The site examined here, on a CENP-V/GFA domain-containing protein from Nitrobacteraceae, poses a problem of mixed chemistry. Aromatic and aliphatic side chains lie among charges of both signs, and much of the surface is loop, with backbone groups available for hydrogen bonding. A binder must cover the nonpolar parts without leaving polar groups stranded. All structures and all effects on binding described below were computed, not measured.

The target sequence was: MNSVQPVLPMTGGCSCGAIRYEISSFPLLLYTCNCTDCQTASGSAFALNMPVATKDFHLLKGEPKGWRRPSPTGADVTSWFCRDCGGRIYGERAGRPESINIRAGTLDETRWLNPAAHMFMRSAQAWIQPAANAECHEIGPSDFRPLAEKWRAMWPEFFPQT

The starting design, a 92-residue minibinder with three helices, was: KMRRMMRRDDLDDDDFLMEMLERIRKKAKNPDSRESIYRAMSMYMLLENLRDLIQELRVAKERKDGEGQEEEIRQLEEEIREVKEKLEALAA

Here is the predicted structure of the unmutated complex.
């Protein structure tokens, strides 16, 4: 099916080239978020979220600008974007989050991307019709561990058995 | 005095949400491990679900409906208890 395989480090950036990054470890997960905030923030039907460990994300060029969105629970989300072209690169929750959510479309190579699950389907646009066996959640899983196991099983060469 | 007045279920729902968030942050061990990251993702998802359920319950209680309203309230209260139990287990 998809013959292009990812390699580490993964590289990406904004449309204009002012922001460049690399990721030194394989992503923790890949999923769509169909919530209305993600639709608005992406200007699209959903966001393709790629959580990575913060310690493995490295800016190679440029300084993204942050825009903080308040959260009712006090766990504000900051969206980091290119100040020159507006390209959105990643989001993070307030405090010292252990992971960030990369906008997977900003990777240089995207043909390998295959989401493990689809979240917030209760607000998904009606034309979105995932494959018959796709894992879909009205909101999201109450425990990410089984989904993480599914993700690792999709990419065994990046997750050695422990 | 009545011991039940001092239980955690005496907190209003907004106070419970804030309490759980603080506990999650305080109890984190090995915050850079994959295990800790997935646990945090699970906890934030449960907090979002709990917030939505609490809002749905408030709306349901304010409607002037008959027997259907009581069953909806009962179901929402049961779901809220289940989510709170999951949060407490992860925060322990």
């Amino acid at each position: 099916m998809n013959s292009v395989q990812p390699v580490l480090p993964m590289t990406g950036g904004c449309s204009c080239g002012a922001i460049r990054y690399e990721i030194s470890s394989f992503p923790l997960l890949l999923y769509t978020c169909n919530c209305t905030d993600c639709q608005t923030a992406s200007g699209s039907a959903f966001a393709l979220n790629m959580p990575v460990a913060t310690k493995d994300f490295h800016l190679l060029k440029g300084e993204p600008k942050g825009w903080r969105r308040p959260s009712p629970t006090g766990a504000d989300v900051t969206s980091w974007f290119c100040r020159d072209c507006g390209g959105r690169i990643y989001g993070e929750r307030a405090g010292r989050p252990e992971s960030i959510n990369i906008r997977a479309g900003t990777l240089d190579e995207t043909r390998w991307l295959n989401p493990a699950a689809h979240m917030f389907m209760r607000s998904a646009q009606a034309w979105i019709q995932p494959a018959a066996n796709a894992e879909c959640h009205e909101i999201g899983p109450s425990d990410f561990r089984p989904l993480a196991e599914k993700w690792r099983a999709m990419w065994p060469e990046f997750f050695p058995q422990t | 005095k009545m011991r039940r007045m001092m239980r955690r279920d005496d907190l209003d729902d907004d106070d419970f949400l804030m309490e759980m968030l603080e506990r999650i942050r305080k109890k984190a061990k090995n915050p850079d491990s994959r295990e800790s990251i997935y646990r945090a993702m699970s906890m934030y998802m449960l907090l979002e679900n709990l917030r939505d359920l609490i809002q749905e319950l408030r709306v349901a209680k304010e409607r002037k409906d008959g027997e259907g309203q009581e069953e909806e309230i009962r179901q929402l209260e049961e779901e809220i208890r289940e989510v709170k139990e999951k949060l407490e287990a992860l925060a322990a």

## Round 1: L46F/R51I

On the binder's second helix, Leu46 rested against target Ser142, and Arg51 grazed target Pro72 and Thr73. Replacing both brought a large predicted loss, and the starting design remained the current lead. No reliable pose emerged, so contacts could not explain the result.

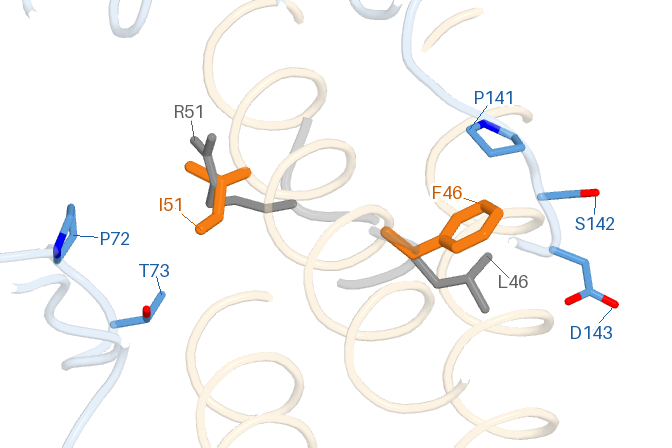
L46F/R51I near target Pro72, Thr73 and Ser142, with old side chains in gray, new ones in orange and target residues in blue. Each close-up shows one of several predicted models, with close polar atoms joined by dashes; a bond that most other predictions lack is treated as absent in the text.

## Round 2: S42T/Q55R

Also on the second helix, Ser42 hydrogen-bonded to the backbone of target Phe144, whereas Gln55 had no stable partner. The pair was predicted to strengthen binding and became the current lead. Thr42 kept the hydrogen bond, Arg55 formed a salt bridge with target Asp37, and binder Asn49 gained a hydrogen bond to the backbone of target Gly140. The new charge pair may have helped, as may threonine's extra methyl group.

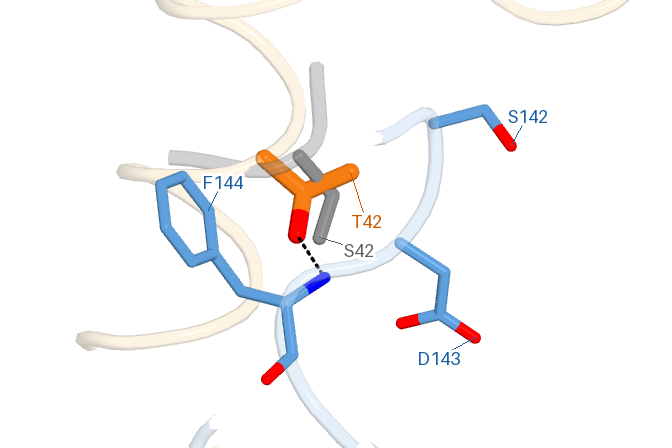
S42T beside target Ser142, Asp143 and Phe144.

## Round 3: S36T/K86R

Binder Ser36 made no lasting contact, and Lys86, on the third helix, lay against target Ser142. Predicted affinity was essentially unchanged, and neither mutation was kept. Thr36 of the binder remained unengaged. Arg86 bonded to the target's Ser142 backbone and paired with Asp143, but also approached its Arg145, where repulsion may have offset the benefit.

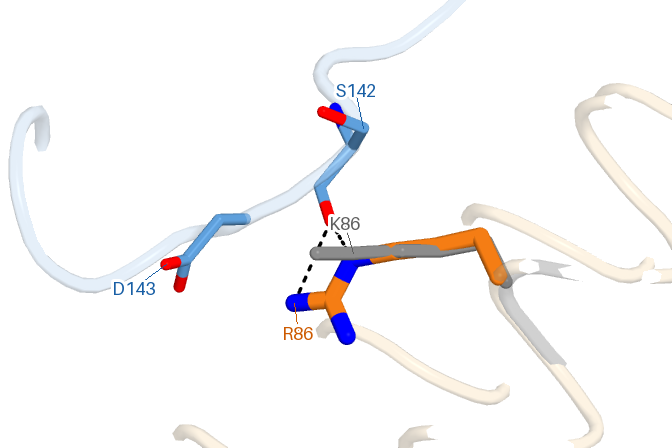
K86R beside target Ser142 and Asp143.

## Round 4: Y44F/L76K

Binder Tyr44 packed against target Arg93, while Leu76, on the third helix, only brushed target Arg122. The variant scored far below the current lead and was discarded. Phe44 touched target Ala75 and Arg93, Lys76 found no partner, and binder Asn49 lost contact with target Ile139. Removing the hydroxyl from a polar setting, or adding a positive charge near target Arg122, could have been responsible.

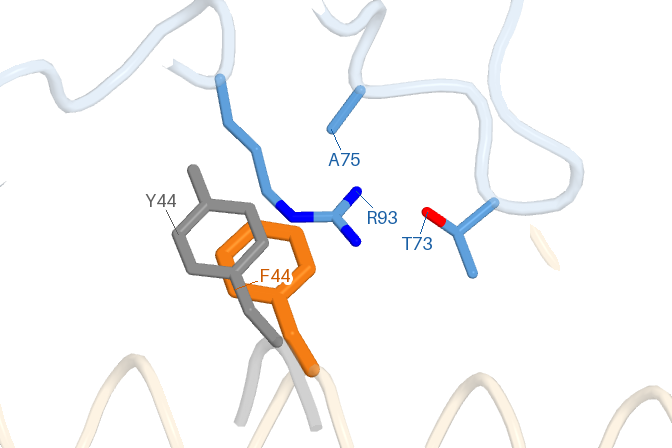
Y44F among target Thr73, Ala75 and Arg93.

## Round 5: R34E/D52H

Early in the second helix, Arg34 lay against target Leu28 and Phe159; farther along, Asp52 touched target Phe120. The calculation favored this pair, which was carried forward. Glu34 formed a salt bridge with target Arg152, His52 packed on target Cys35 and Phe120, and binder Arg55 gained a hydrogen bond to target Thr36. A largely neutral ring plausibly suited the Phe120 surface better than a carboxylate, although the charge reversal may also have contributed.

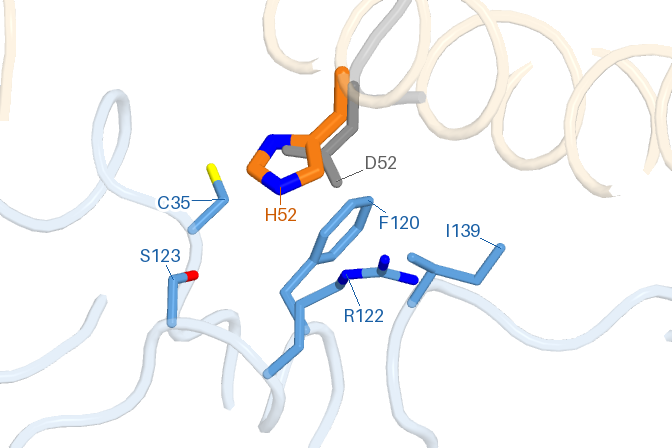
D52H near target Cys35, Phe120 and Ile139.

## Round 6: P31R/R51Y/E79V

Pro31, in a binder loop, touched target Glu98. Binder Arg51 by now paired with target Asp37, despite the nearby target Arg69, and binder Glu79 paired with target Arg122. Predicted affinity fell sharply, and the mutations were dropped. Arg31 scarcely reached target Arg96 and Glu98, while Tyr51 and Val79 settled on target Pro72 and Ile139, respectively. Nonpolar packing apparently failed to replace the salt bridges, and losing proline may have loosened the loop.

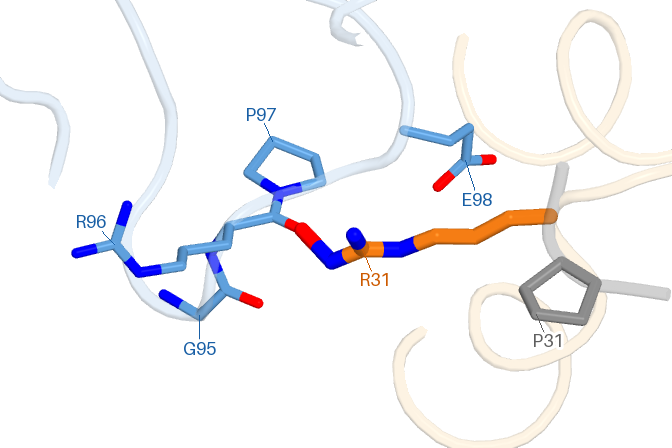
P31R beside target Arg96, Pro97 and Glu98.

## Round 7: D9L/L11M

Neither Asp9 nor Leu11, on the binder's first helix, held a steady contact with the target. The variant scored level with the current lead and was not retained. The new side chains were equally unengaged, so their hydrophobicity probably had nothing to act on.

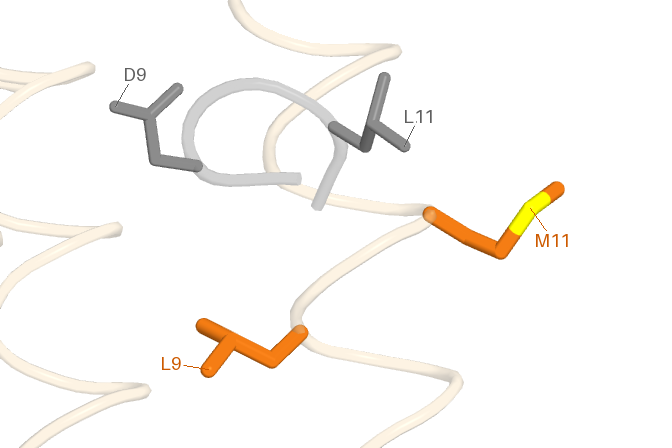
D9L/L11M, with the old binder laid onto the new pose and no target residue close enough to draw.

## Round 8: T42L/Y44D

Binder Thr42 hydrogen-bonded to the backbone of target Phe144, and Tyr44 leaned on target Arg93. This combination was predicted to weaken binding greatly and was set aside. Leu42 packed on target Phe144 but could offer no side-chain hydrogen bond. Asp44 formed salt bridges with target Arg93 and Arg96, while binder Asn49 lost its backbone bond. Charge pairing seemingly could not compensate for losing the small hydroxyl side chain, the aromatic ring, or both.

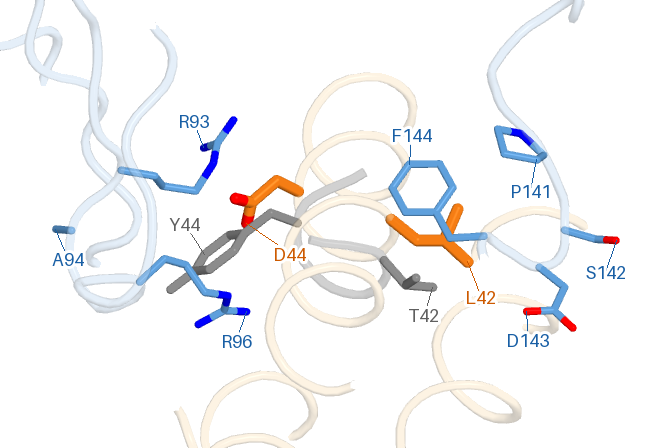
T42L/Y44D with target Arg93, Arg96 and Phe144.

## Round 9: L17F/N49L

Leu17, on the first helix, touched target Thr73, and Asn49 packed along target Ile139 and Gly140, bonding to the latter's backbone. A large predicted loss left the current lead in place. Phe17 still touched target Thr73, whereas Leu49 lay on target Phe120 and Ile139 without the hydrogen bond. Binder Leu46 and Lys86 both left target Ser142, suggesting that the amide had helped seat this loop.

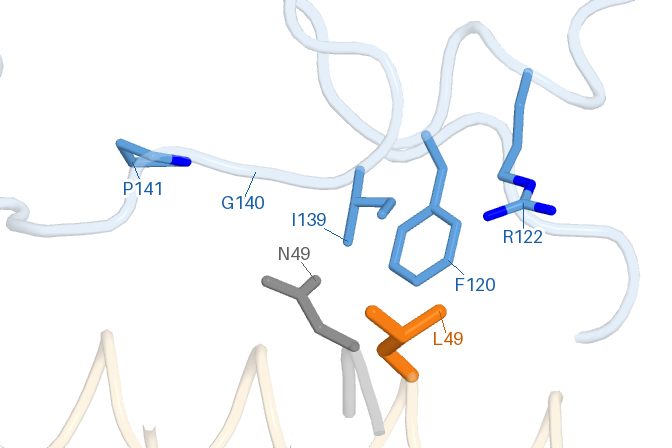
N49L near target Phe120, Ile139 and Gly140.

## Round 10: N49Q/R51Q

Binder Asn49 engaged the backbone of target Gly140, and Arg51 paired with target Asp37. The calculation disfavored the double mutation, which went no further. Gln49 bonded to the backbone at target Gly140 and Pro141, and Gln51 to target Ser71, but the salt bridge disappeared and binder Leu46 again left target Ser142. Either the lost charge or the longer amide's altered fit might explain the result.

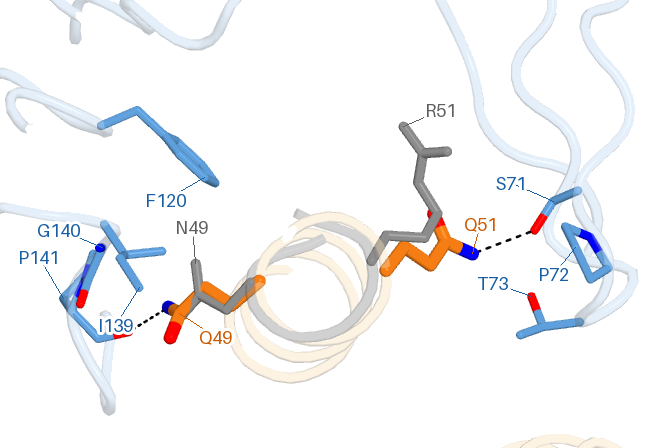
N49Q/R51Q with target Ser71, Gly140 and Pro141.

## Round 11: Y38F/K86T

Binder Tyr38 packed on target Leu28 and Ala148 and hydrogen-bonded to the backbone of that leucine; Lys86 touched target Ser142. No appreciable change in binding was predicted, and the current lead stood. Phe38 packed on target Leu28, Phe144 and Ala148, while Thr86 hardly reached the serine. The ring at position 38 therefore seemed more important than its hydroxyl.

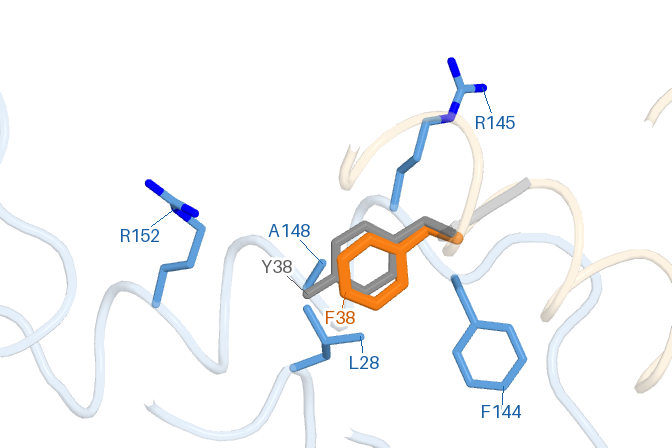
Y38F among target Leu28, Phe144 and Ala148.

## Round 12: M6K/L11I

On the first helix, Met6 skimmed target Asp37 and Leu11 had no persistent partner. The calculation barely distinguished the variant from the current lead, and it was not adopted. Neither new residue engaged the target consistently, as expected for a peripheral stretch of helix.

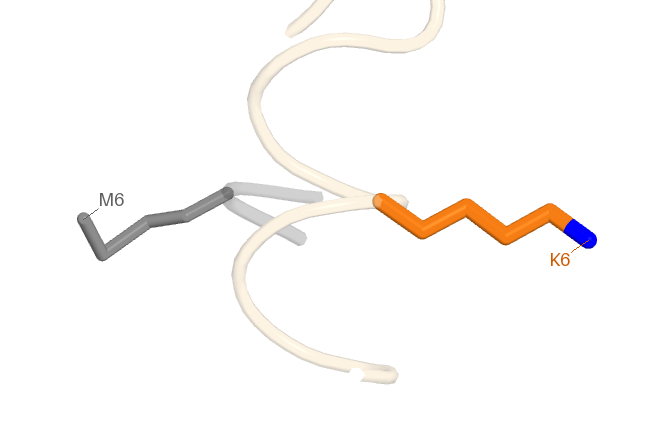
M6K, with the old binder superposed on the new pose and no target residue near enough to show.

## Round 13: R3Y/E48D

Binder Arg3 hydrogen-bonded to target Thr40, and Glu48 both packed and paired with target Arg93. Predicted affinity held steady, so the current lead was retained. Tyr3 made no stable contact, but Asp48 preserved the salt bridge. The shorter acid apparently sufficed, and the bond from binder Arg3 seemed dispensable.

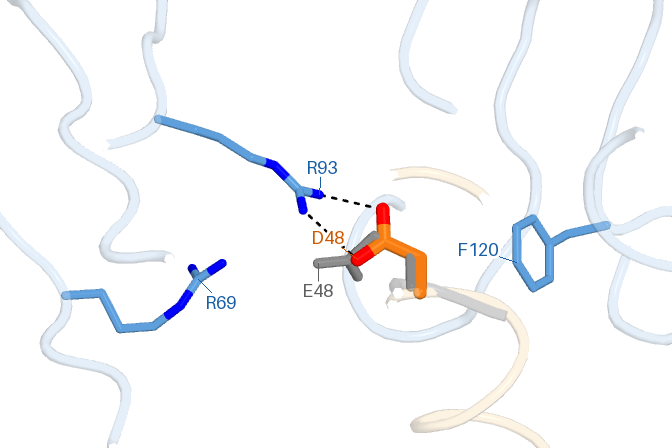
E48D near target Arg69, Arg93 and Phe120.

## Round 14: E34A/E48R

Binder Glu34 and Glu48 formed salt bridges with target Arg152 and Arg93, respectively. The variant scored about the same as the current lead and was not carried forward. Ala34 had no steady partner, and Arg48 packed on target Phe120 despite the like charge of target Arg93. Neither bridge appeared essential, though this packing and a new hydrogen bond from binder His52 to target Asp37 may have compensated.

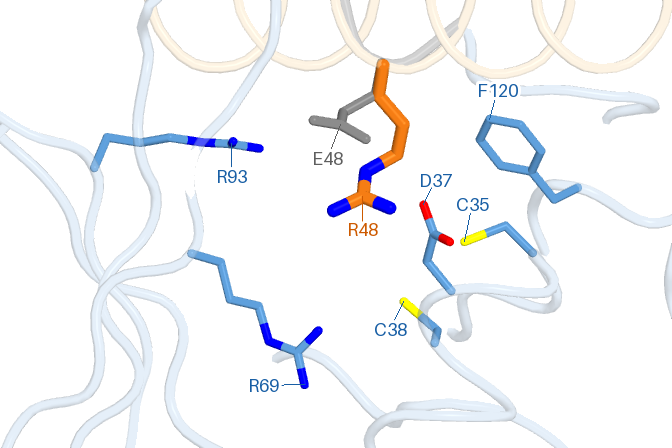
E48R near target Asp37, Arg93 and Phe120.

## Round 15: M41I/E48R/E56D

Binder Met41 packed between target Pro51 and Phe144, while Glu48 and Glu56 paired with target Arg93 and Arg122, respectively. The calculation strongly disfavored this set, and it was rejected. Ile41 touched target Ser99 and Phe144 but no longer the proline, Arg48 lay on target Cys33 and Phe120, and Asp56 lost the salt bridge. Because E48R had been tolerated in round 14, the branched isoleucine or the shortened acid was the likelier cause.

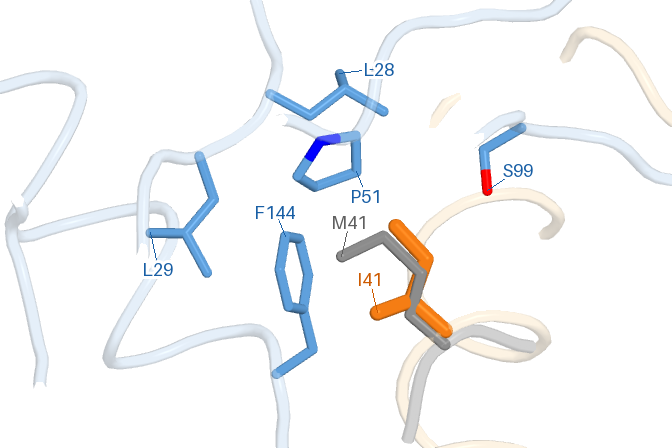
M41I among target Pro51, Ser99 and Phe144.

## Round 16: L17M/L21F/L90H

On the first helix, Leu17 touched target Thr73 and Leu21 only grazed it; Leu90, on the third, had no steady contact. The result was a predicted gain, and this variant became the current lead. Met17 stayed on target Thr73, and His90 just reached target Ser142. Phe21 spread across target Thr73, Gly74, Ala75 and Ala94, and binder Tyr44 gained a hydrogen bond to the backbone of target Gly95. A broad ring covering these small residues was the most plausible cause, though it was not tested alone.

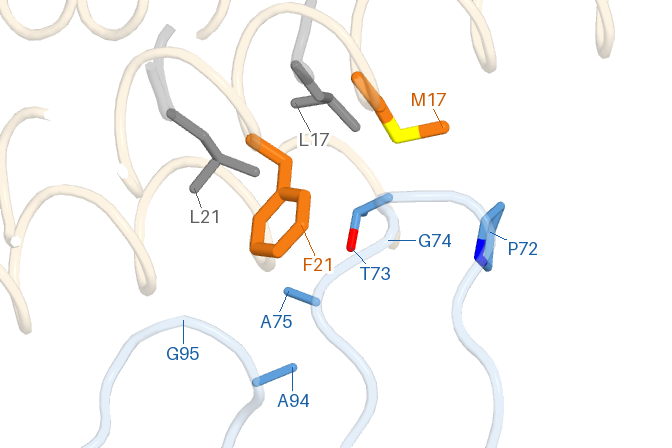
L17M/L21F against target Thr73, Gly74, Ala75 and Ala94.

## What the target wants from a binder

The best design overall came from round 16 and combined L17M/L21F/R34E/S42T/D52H/Q55R/L90H. It scored far above the start, with a confidently predicted interface.

Its sequence was: KMRRMMRRDDLDDDDFMMEMFERIRKKAKNPDSEESIYRAMTMYMLLENLRHLIRELRVAKERKDGEGQEEEIRQLEEEIREVKEKLEAHAA

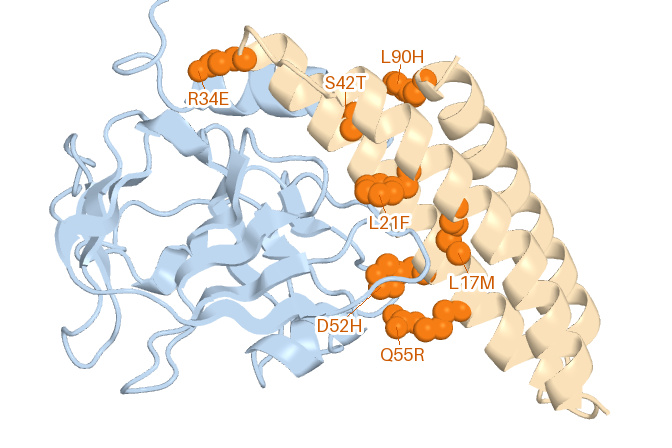
The final complex, with the target in pale blue, the binder in pale orange and side chains that differ from the start as orange spheres.

The binder's second helix carried most of the modelled interface. Because mutations came in groups, preferences at single positions remain inferences. The predictions favored an aromatic ring at binder position 38 and flexible methionines at 41 and 45 around target Phe144, with a small hydroxyl side chain at 42 and asparagine at 49 to meet the target backbone. They also favored Tyr44 against target Arg93, His52 on target Phe120, and a broad ring at 21 over the target's Thr73 loop. The favored charge pattern placed binder Arg51 and Arg55 beside target Asp37, and binder Glu56 and Glu79 beside target Arg122.

The calculations argued against trading backbone hydrogen bonds at binder positions 42 and 49 for hydrophobic bulk, and against replacing Tyr44 or Arg51. Binder Leu46 lost its hold on target Ser142 in several disfavored variants, making that contact worth preserving. Binder positions 34, 48 and 86 and the start of the first helix were more permissive, and an added salt bridge did not by itself ensure a predicted gain.